# Designing a minibinder against a plasmid pRiA4b ORF-3 family protein

A loop phenylalanine, met by three binder tyrosines, marked the site on this target, a plasmid pRiA4b ORF-3 family protein from Bacteroidota. Other aromatic rings and acidic side chains lay nearby. All structures and binding outcomes here were computed, not measured.

Target: MAHKLIIELKHTEPKISRTVLVPEQFTFHELHVVIQLIMNWENAHLYQFNTGAPYASDSIKIIDEEEEDFFDFGSQFEEYDATDTFIADYFNRQKKKINYIYDFGDDWIHEIRLLKKPTEEVLFPQCIKGENAAPVEDCGGIPGFYHLLDILNNQGKSKEKKELIGWLGLSSDKSYEDEFGFDIDVVNQRLLETFDQHQ

Starting binder: MLFSEMSKEEKKEFKEKLKFIKDFKEEFLSESNEEDFEKLLAEFKKKAYEQLEKKGVKDRDLAGYYIRYYFRNSQ

In silico complex, binder last:
């Protein structure tokens, strides 16, 4: 059976969310890859999941034993290997939420919630709903994203706006939403291309 | 970039340039009037990155993790 998850980016207005069906046997690393694709991100930064408060709870991440030996802070929190921890071993009737952090510089924090389970299996992850465009990679976190939108929407045709349009790769007749908006067919094609074992 | 993916020289440089974080938190708190934890963390992060830029640290992933982890979890 598949897991039905809603993934909401925190601290945005309007809400940025995605709803996905994920195969039951997926690891948290595979879930990370799903999130990268549905948010139109490049997997260019570190990530972790937190079972409670971000940065202050048990985590599920890529384990780096050399880093742990080097930075001995005496943590009271457990760390689990994302490549060897299955989402089915975490999510149940009592544990319906986990936080996901991508890019510790830009600090993209998401709440992931388990919704009512579907009764059918899926062979690969599928996005079934999405709301609003995600922030573009490396735009500077929540403050950077809103600064970017402010420049695009409210400053007319300044030099700064022209440079930003160039950096984003926007044509003169496209808005941010036109270029970076949520497109369920594009997202699902990426998911298919990434996770279809019979390609 | 994972820490284990750094060269021996990069690891040594990174550790040396982050040594200040332990003492910086105490100094920062002694000088700050802010009582809102999240605003205080945001100000701390901003100042810590400014110091790291002066020291030539370009990485924001590992550095960002340890700045936040230390501020939230160390006493």
């Amino acid at each position: 059976m598949a897991h039905k998850l809603i993934i909401e980016l925190k601290h945005t207005e309007p809400k940025i969310s995605r709803t996905v069906l994920v195969p039951e046997q997926f690891t948290f690393h595979e879930l990370h890859v799903v999130i990268q694709l549905i948010m139109n991100w490049e997997n260019a930064h570190l990530y972790q999941f937190n079972t409670g408060a971000p940065y202050a709870s048990d985590s599920i991440k890529i384990i780096d034993e050399e880093e742990e030996d080097f930075f001995d802070f005496g943590s009271q929190f457990e760390e689990y290997d994302a490549t060897d921890t299955f989402i089915a071993d975490y999510f149940n009737r009592q544990k319906k939420k986990i936080n996901y952090i991508y890019d510790f510089g830009d600090d993209w924090i998401h709440e992931i919630r388990l919704l009512k389970k579907p009764t059918e299996e899926v062979l690969f992850p599928q996005c079934i709903k999405g709301e609003n465009a995600a922030p573009v990679e490396d735009c500077g976190g929540i403050p950077g994203f809103y600064h970017l939108l402010d420049i695009l929407n409210n400053q007319g045709k300044s030099k700064e706006k022209k440079e930003l349009i160039g950096w984003l790769g926007l044509s003169s007749d496209k808005s941010y939403e036109d270029e970076f908006g949520f497109d369920i067919d594009v997202v699902n094609q990426r998911l298919l291309e990434t996770f279809d074992q019979h390609q | 970039m994972l820490f284990s993916e750094m060269s021996k020289e990069e690891k040594k440089e990174f550790k040396e340039k982050l040594k200040f974080i332990k003492d910086f938190k105490e100094e920062f708190l002694s000088e700050s009037n802010e009582e809102d934890f999240e605003k205080l963390l945001a100000e701390f992060k901003k100042k810590a990155y400014e110091q790291l830029e002066k020291k030539g640290v370009k990485d924001r992933d590992l550095a960002g993790y340890y700045i936040r982890y230390y501020f939230r979890n160390s006493q």

The 75-residue binder met that residue, the target's Phe73, with its third helix. Each candidate carried swaps in the current lead, the best binder so far. Swapped residues belong to the binder, and their contact partners to the target.

1. Tyr66 to Met and Asn73 to Ile changed helix 3. Tyr66 had hydrogen-bonded to Glu67 and rested against Phe71 and Phe73, while Asn73 had bonded to Tyr55's backbone. Per the model, the pair probably lowered affinity. No reliable placement emerged, perhaps because both hydrogen-bonding groups were gone.

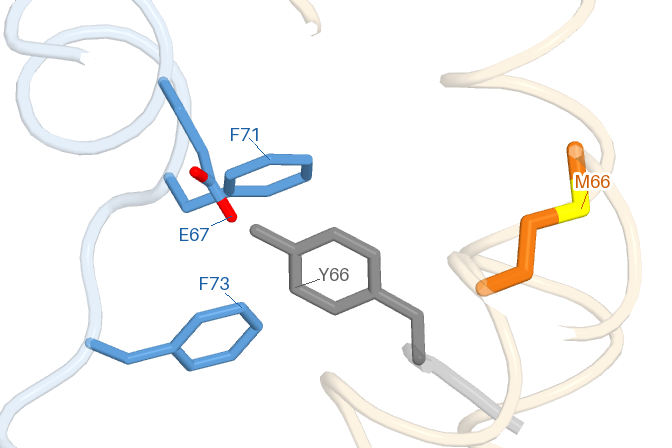
Tyr66 to Met (old side chain gray, new orange), with target Glu67, Phe71 and Phe73 in blue. The close-ups each come from a single predicted structure, whose polar contacts are dashed; some don't hold up in repeat predictions, and the text doesn't count them.

2. Leu41 to His altered a helix 2 residue with no steady target contact. Predicted affinity after the swap was reduced. The binder's position became uncertain, which the contacts did not explain.

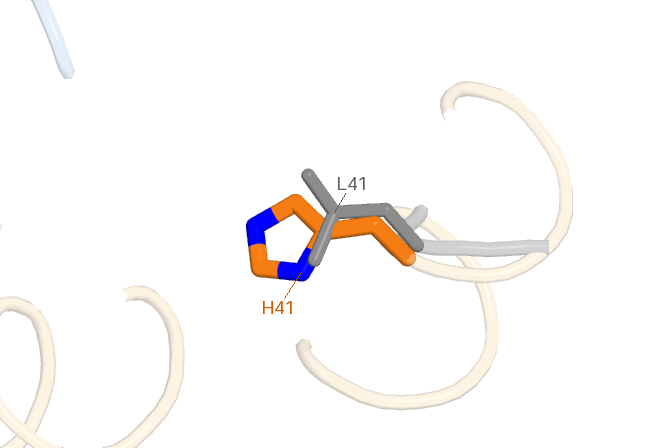
Leu41 to His, with no target residue near enough to draw.

3. Tyr65 to Glu and Asn73 to Asp replaced a helix 3 ring lying against Tyr55 and Phe104 and the amide bonded to Tyr55's backbone. The model suggested lower affinity than before. It found no dependable arrangement, possibly because the acidic site repelled the new carboxylates.

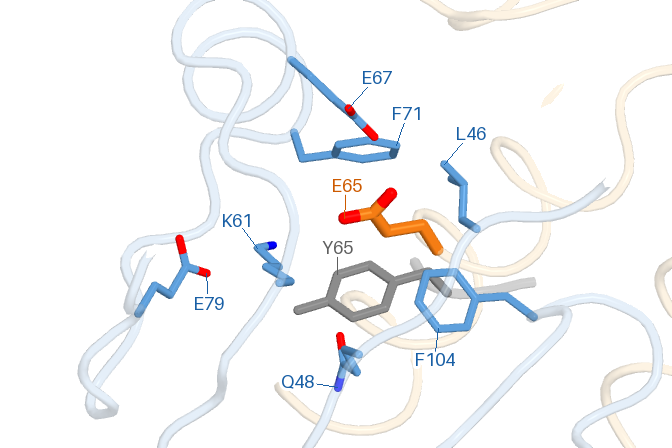
Tyr65 to Glu, with target residues including Lys61, Glu67 and Phe104.

4. Tyr69 to Lys and Arg72 to Ala came together in helix 3. Tyr69 had touched Phe73 and hydrogen-bonded to Ser75, while Arg72 had grazed Pro54 and Tyr55. With these swaps, predicted affinity rose, and the candidate became the current lead. Lys69 kept the Phe73 contact and formed salt bridges with Glu67 and Glu79. Ala72 settled against Ala56 and made a backbone hydrogen bond to Gln76. Complementary charge, a closer fit or both may have helped.

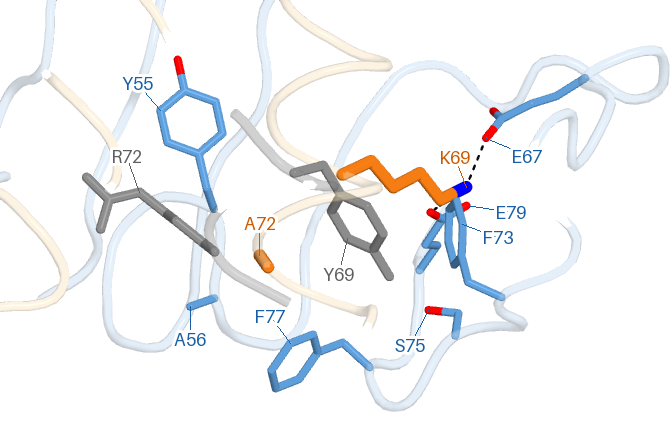
Tyr69 to Lys and Arg72 to Ala, with target residues including Ala56, Glu67, Phe73 and Glu79.

5. Phe37 to Pro removed a helix 2 ring resting on Ala56. It made little difference to predicted complex formation, and the current lead stayed. Proline had no lasting target contact, suggesting that the ring's contact was dispensable.

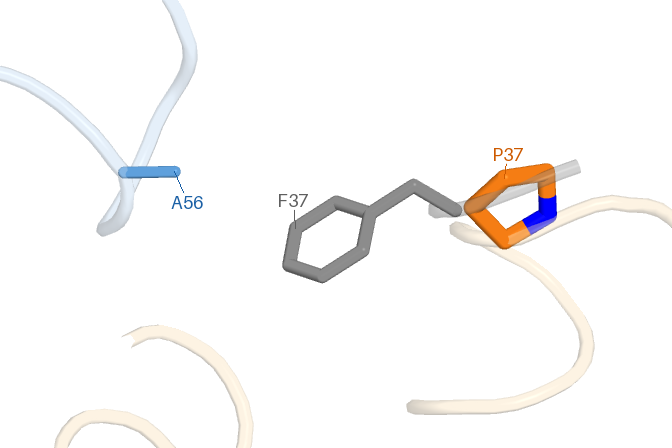
Phe37 to Pro, beside target Ala56.

6. Leu62 to Ala and Gln75 to Ala shortened a helix 3 residue lying against Leu46 and a terminal residue brushing Gln76. The variant's predicted engagement with the target faded sharply. The model could not place it reliably. Lost hydrophobic bulk at position 62 was a plausible cause, though neither swap was tested alone.

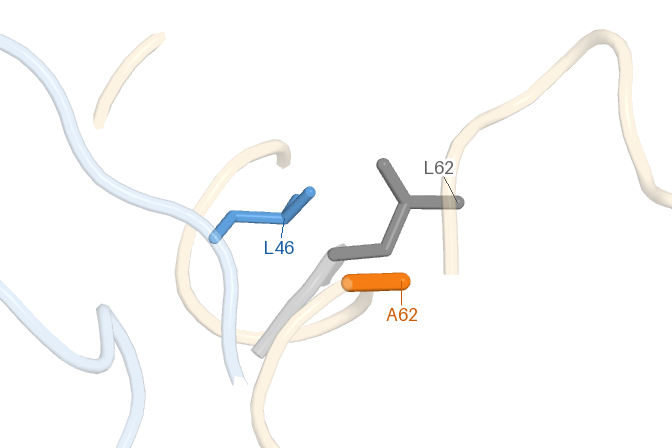
Leu62 to Ala, beside target Leu46.

7. Tyr49 to Phe removed a helix 2 hydroxyl that had bonded to Phe104's backbone. Per the model, this probably boosted affinity, and the swap was kept. Phe49 only skimmed Phe104, and binder Lys45 lost its salt bridge to target Asp107, so the contacts did not explain the gain.

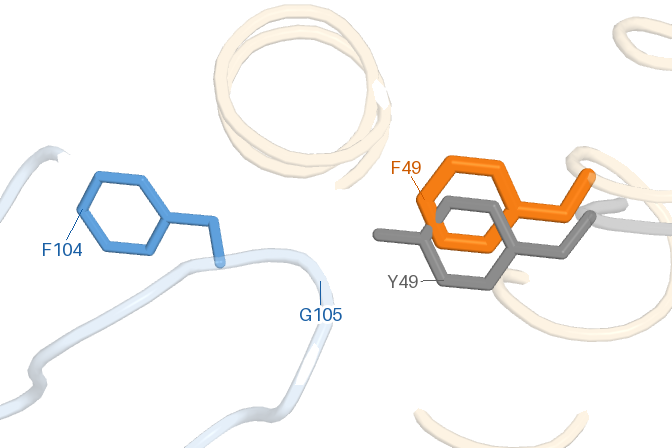
Tyr49 to Phe, near target Phe104 and Gly105.

8. Tyr65 to Phe accompanied Lys69 to Thr. In the current lead, Tyr65 hydrogen-bonded to Lys61 and Glu67 and touched Phe104, while Lys69 paired with Glu67 and Glu79. Predicted affinity afterward was greatly reduced. Phe65 retained only Phe104, and Thr69 only Phe73, suggesting that the lost polar network mattered.

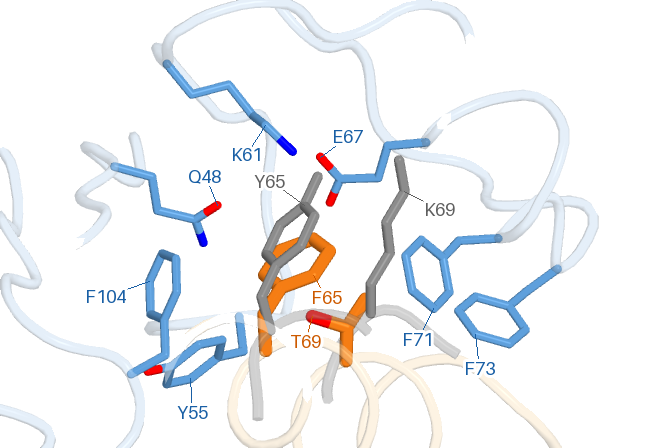
Tyr65 to Phe and Lys69 to Thr, with target residues including Lys61, Glu67, Phe73 and Phe104.

9. Ala72 to Lys lengthened the side chain facing Ala56. The model suggested that this left affinity far lower. Lys72 still met Ala56 and bonded to Pro54's backbone, but binder Leu18, Phe37 and Leu41 lost target contacts. The long chain probably shifted the binder, consistent with the earlier gain when arginine left this position.

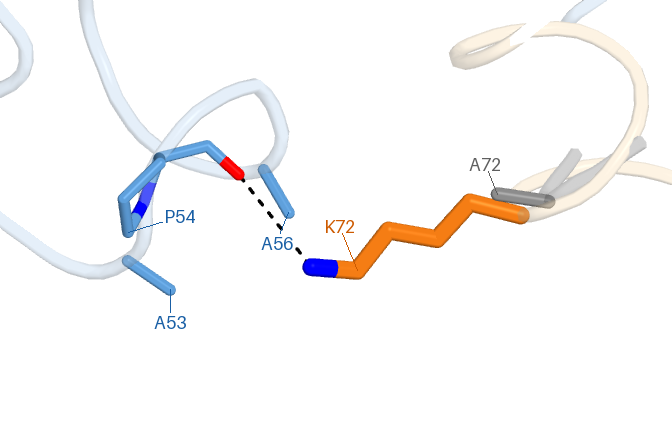
Ala72 to Lys, with the old binder overlaid on the new pose, near target Ala53, Pro54 and Ala56.

10. Phe3 to Asp and Tyr66 to Arg replaced two rings. Phe3, in the opening loop, had touched Glu66 and Phe70, and Tyr66 had touched Glu67, Phe70 and Phe73. With both swaps, predicted affinity fell steeply. No trustworthy complex emerged, perhaps because charged groups suited the phenylalanine patch poorly.

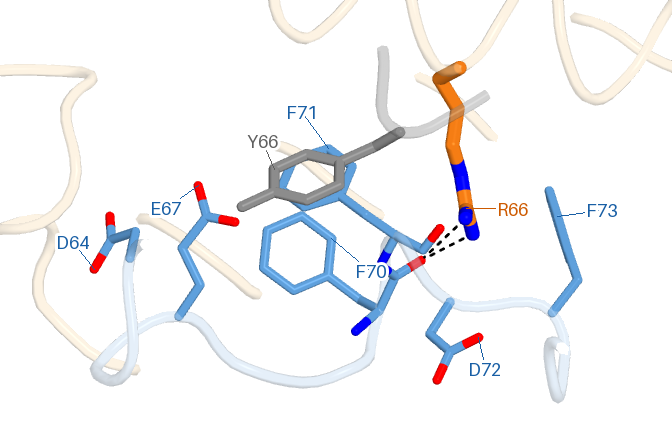
Tyr66 to Arg, with target residues including Glu67, Phe70, Phe71 and Phe73.

11. Tyr70 to Glu changed a helix 3 ring lying against Phe73. The predicted consequence for complex formation was a loss. Glu70 made only glancing contact with Phe71 and Phe73, and probably could not replace the aromatic packing.

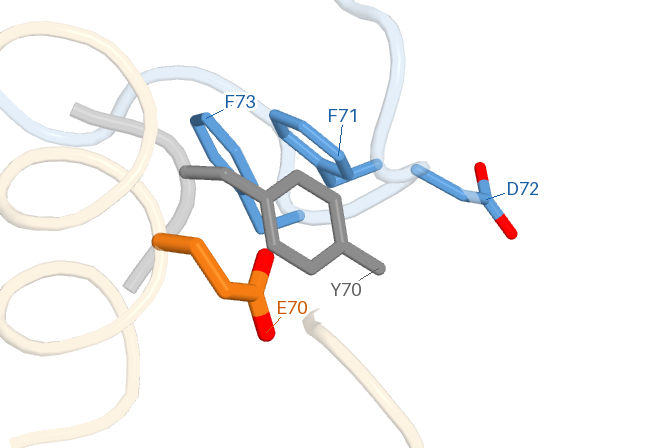
Tyr70 to Glu, near target Phe71, Asp72 and Phe73.

12. Leu2 to Arg came with Leu41 to His. Leu2, in the opening loop, had touched Leu46, Ile62 and Asp64, and Leu41 by now rested on Tyr55. The variant's modelled engagement likely intensified, and it became the current lead. Arg2 kept only Ile62, and His41 kept Tyr55. Binder Phe3 and Phe14 gained contact with target Phe71, while binder Leu62 left Leu46. Arginine may have suited the acidic surroundings, but credit could not be assigned: His41 alone had fared worse in the starting binder.

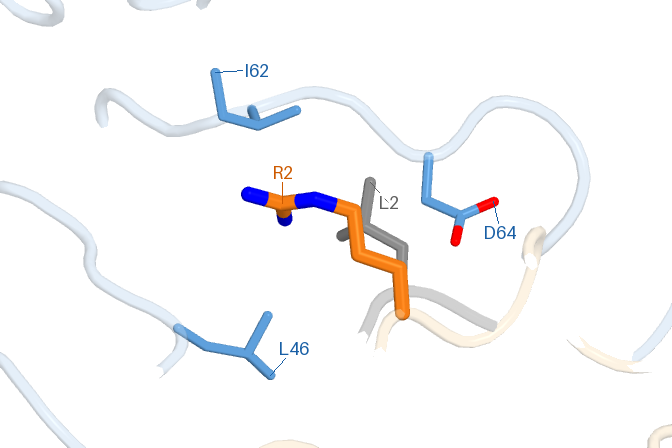
Leu2 to Arg, near target Leu46, Ile62 and Asp64.

13. Lys45 to Asn was paired with Tyr66 to Lys. From helix 2, Lys45 had reached Asp107 and the backbones of Phe104 and Gly105. Tyr66 had bonded to Glu67 and touched Phe71 and Phe73. Per the model, affinity probably dropped. Asn45 held no steady contact, and Lys66 lay among the phenylalanines without bonding to Glu67. Either loss could have been responsible.

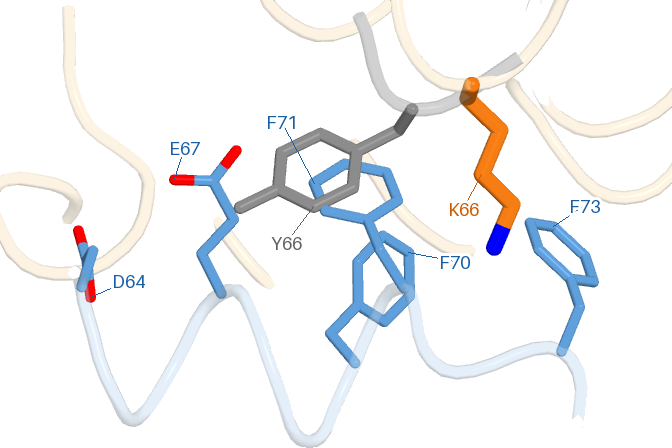
Tyr66 to Lys, with target residues including Glu67, Phe70, Phe71 and Phe73.

14. Tyr70 to Ile and Ser74 to Asn altered two neighbors of Phe73, the first pressed against it and the second, in the closing loop, hardly reaching it. Predicted affinity afterward was reduced. Ile70 still met Phe73, and Asn74 brushed Gln76. A branched chain may have substituted poorly for a flat ring, though Asn74 could also have contributed.

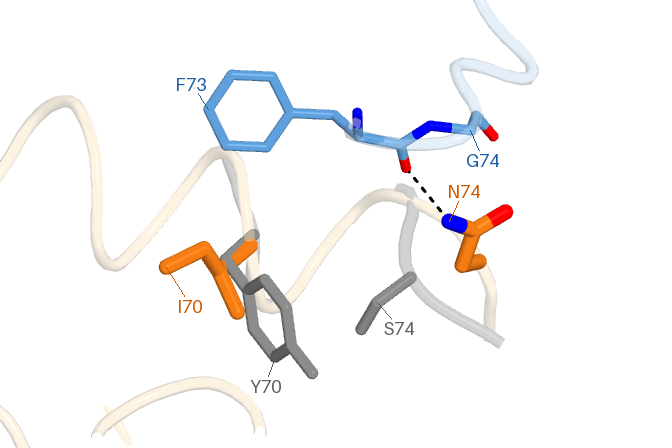
Tyr70 to Ile and Ser74 to Asn, near target Phe73 and Gly74.

15. Arg68 to Lys changed a helix 3 residue that lay against Tyr55 and paired with Asp107. The model suggested lower affinity than before. Lys68 kept both contacts and added a hydrogen bond to Tyr55, so the contacts gave no explanation. Arginine's flat guanidinium group may have fitted the ring better.

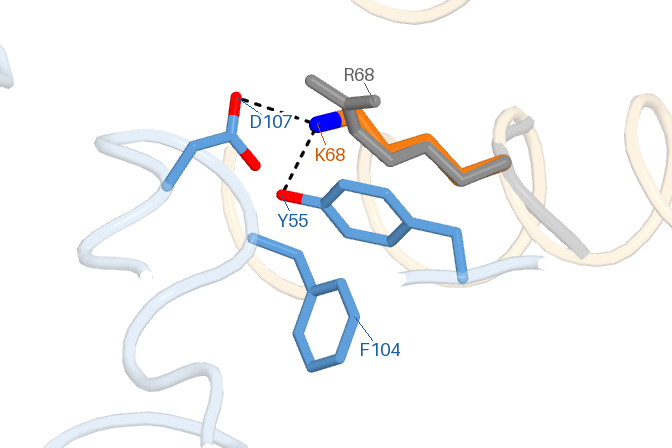
Arg68 to Lys, near target Tyr55, Phe104 and Asp107.

16. Arg2 to Met accompanied Asp61 to Tyr. Arg2 had touched Ile62, while Asp61, in helix 3, had hydrogen-bonded to His45 and the backbones of Leu46 and Phe104. With these swaps, predicted affinity fell sharply. The binder had no reliable position, plausibly because a bulky ring could not reproduce aspartate's bonds, although Met2's share was unknown.

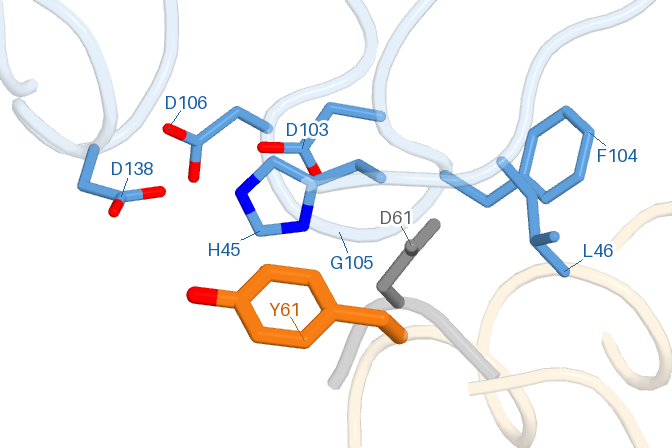
Asp61 to Tyr, with target residues including His45, Leu46, Asp103 and Phe104.

17. Tyr66 to Phe and Asn73 to Ser changed two residues touching Phe73, the tyrosine also bonding to Glu67. The predicted consequence for complex formation was a loss. Phe66 lay against Glu67, Phe70 and Phe71 without that bond, and Ser73 only grazed Phe73 and Gly74. The missing hydroxyl or looser packing around Phe73 may have been the cause.

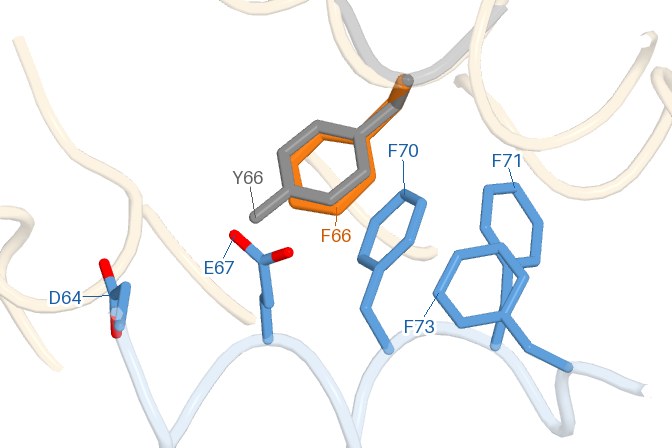
Tyr66 to Phe, with target residues including Glu67, Phe70, Phe71 and Phe73.

The best design was candidate 12, which carried Leu2 to Arg, Leu41 to His, Tyr49 to Phe, Tyr69 to Lys and Arg72 to Ala. Its interface was confidently modelled, and its predicted binding was far better than the starting binder's.

Final binder: MRFSEMSKEEKKEFKEKLKFIKDFKEEFLSESNEEDFEKLHAEFKKKAFEQLEKKGVKDRDLAGYYIRKYFANSQ

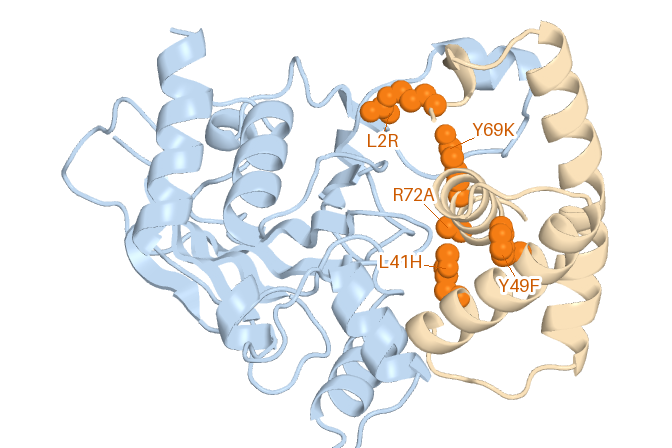
The final complex, with the target pale blue, the binder pale orange and side chains that differ from the start as orange spheres.

The predictions favored a binder whose third helix answered both the target's rings and its acids. That meant tyrosines at binder positions 66 and 70 against target Phe73, Lys69 between target Glu67 and Glu79, Arg68 beside target Tyr55 and Asp107, and a small residue at 72 facing target Ala56. They also favored keeping the hydrogen-bonding groups of binder Asp61, Tyr65 and Lys45, and the hydrophobic side chains of Phe3 and Leu62. Among these, only positions 68, 70 and 72 were tested singly. In helix 2, phenylalanine was preferred to tyrosine at 49, while position 37 tolerated proline. The predictions disfavored long basic chains at 72, charged replacements for the rings at 3, 65, 66 and 70, and even the conservative swap of Arg68 to Lys.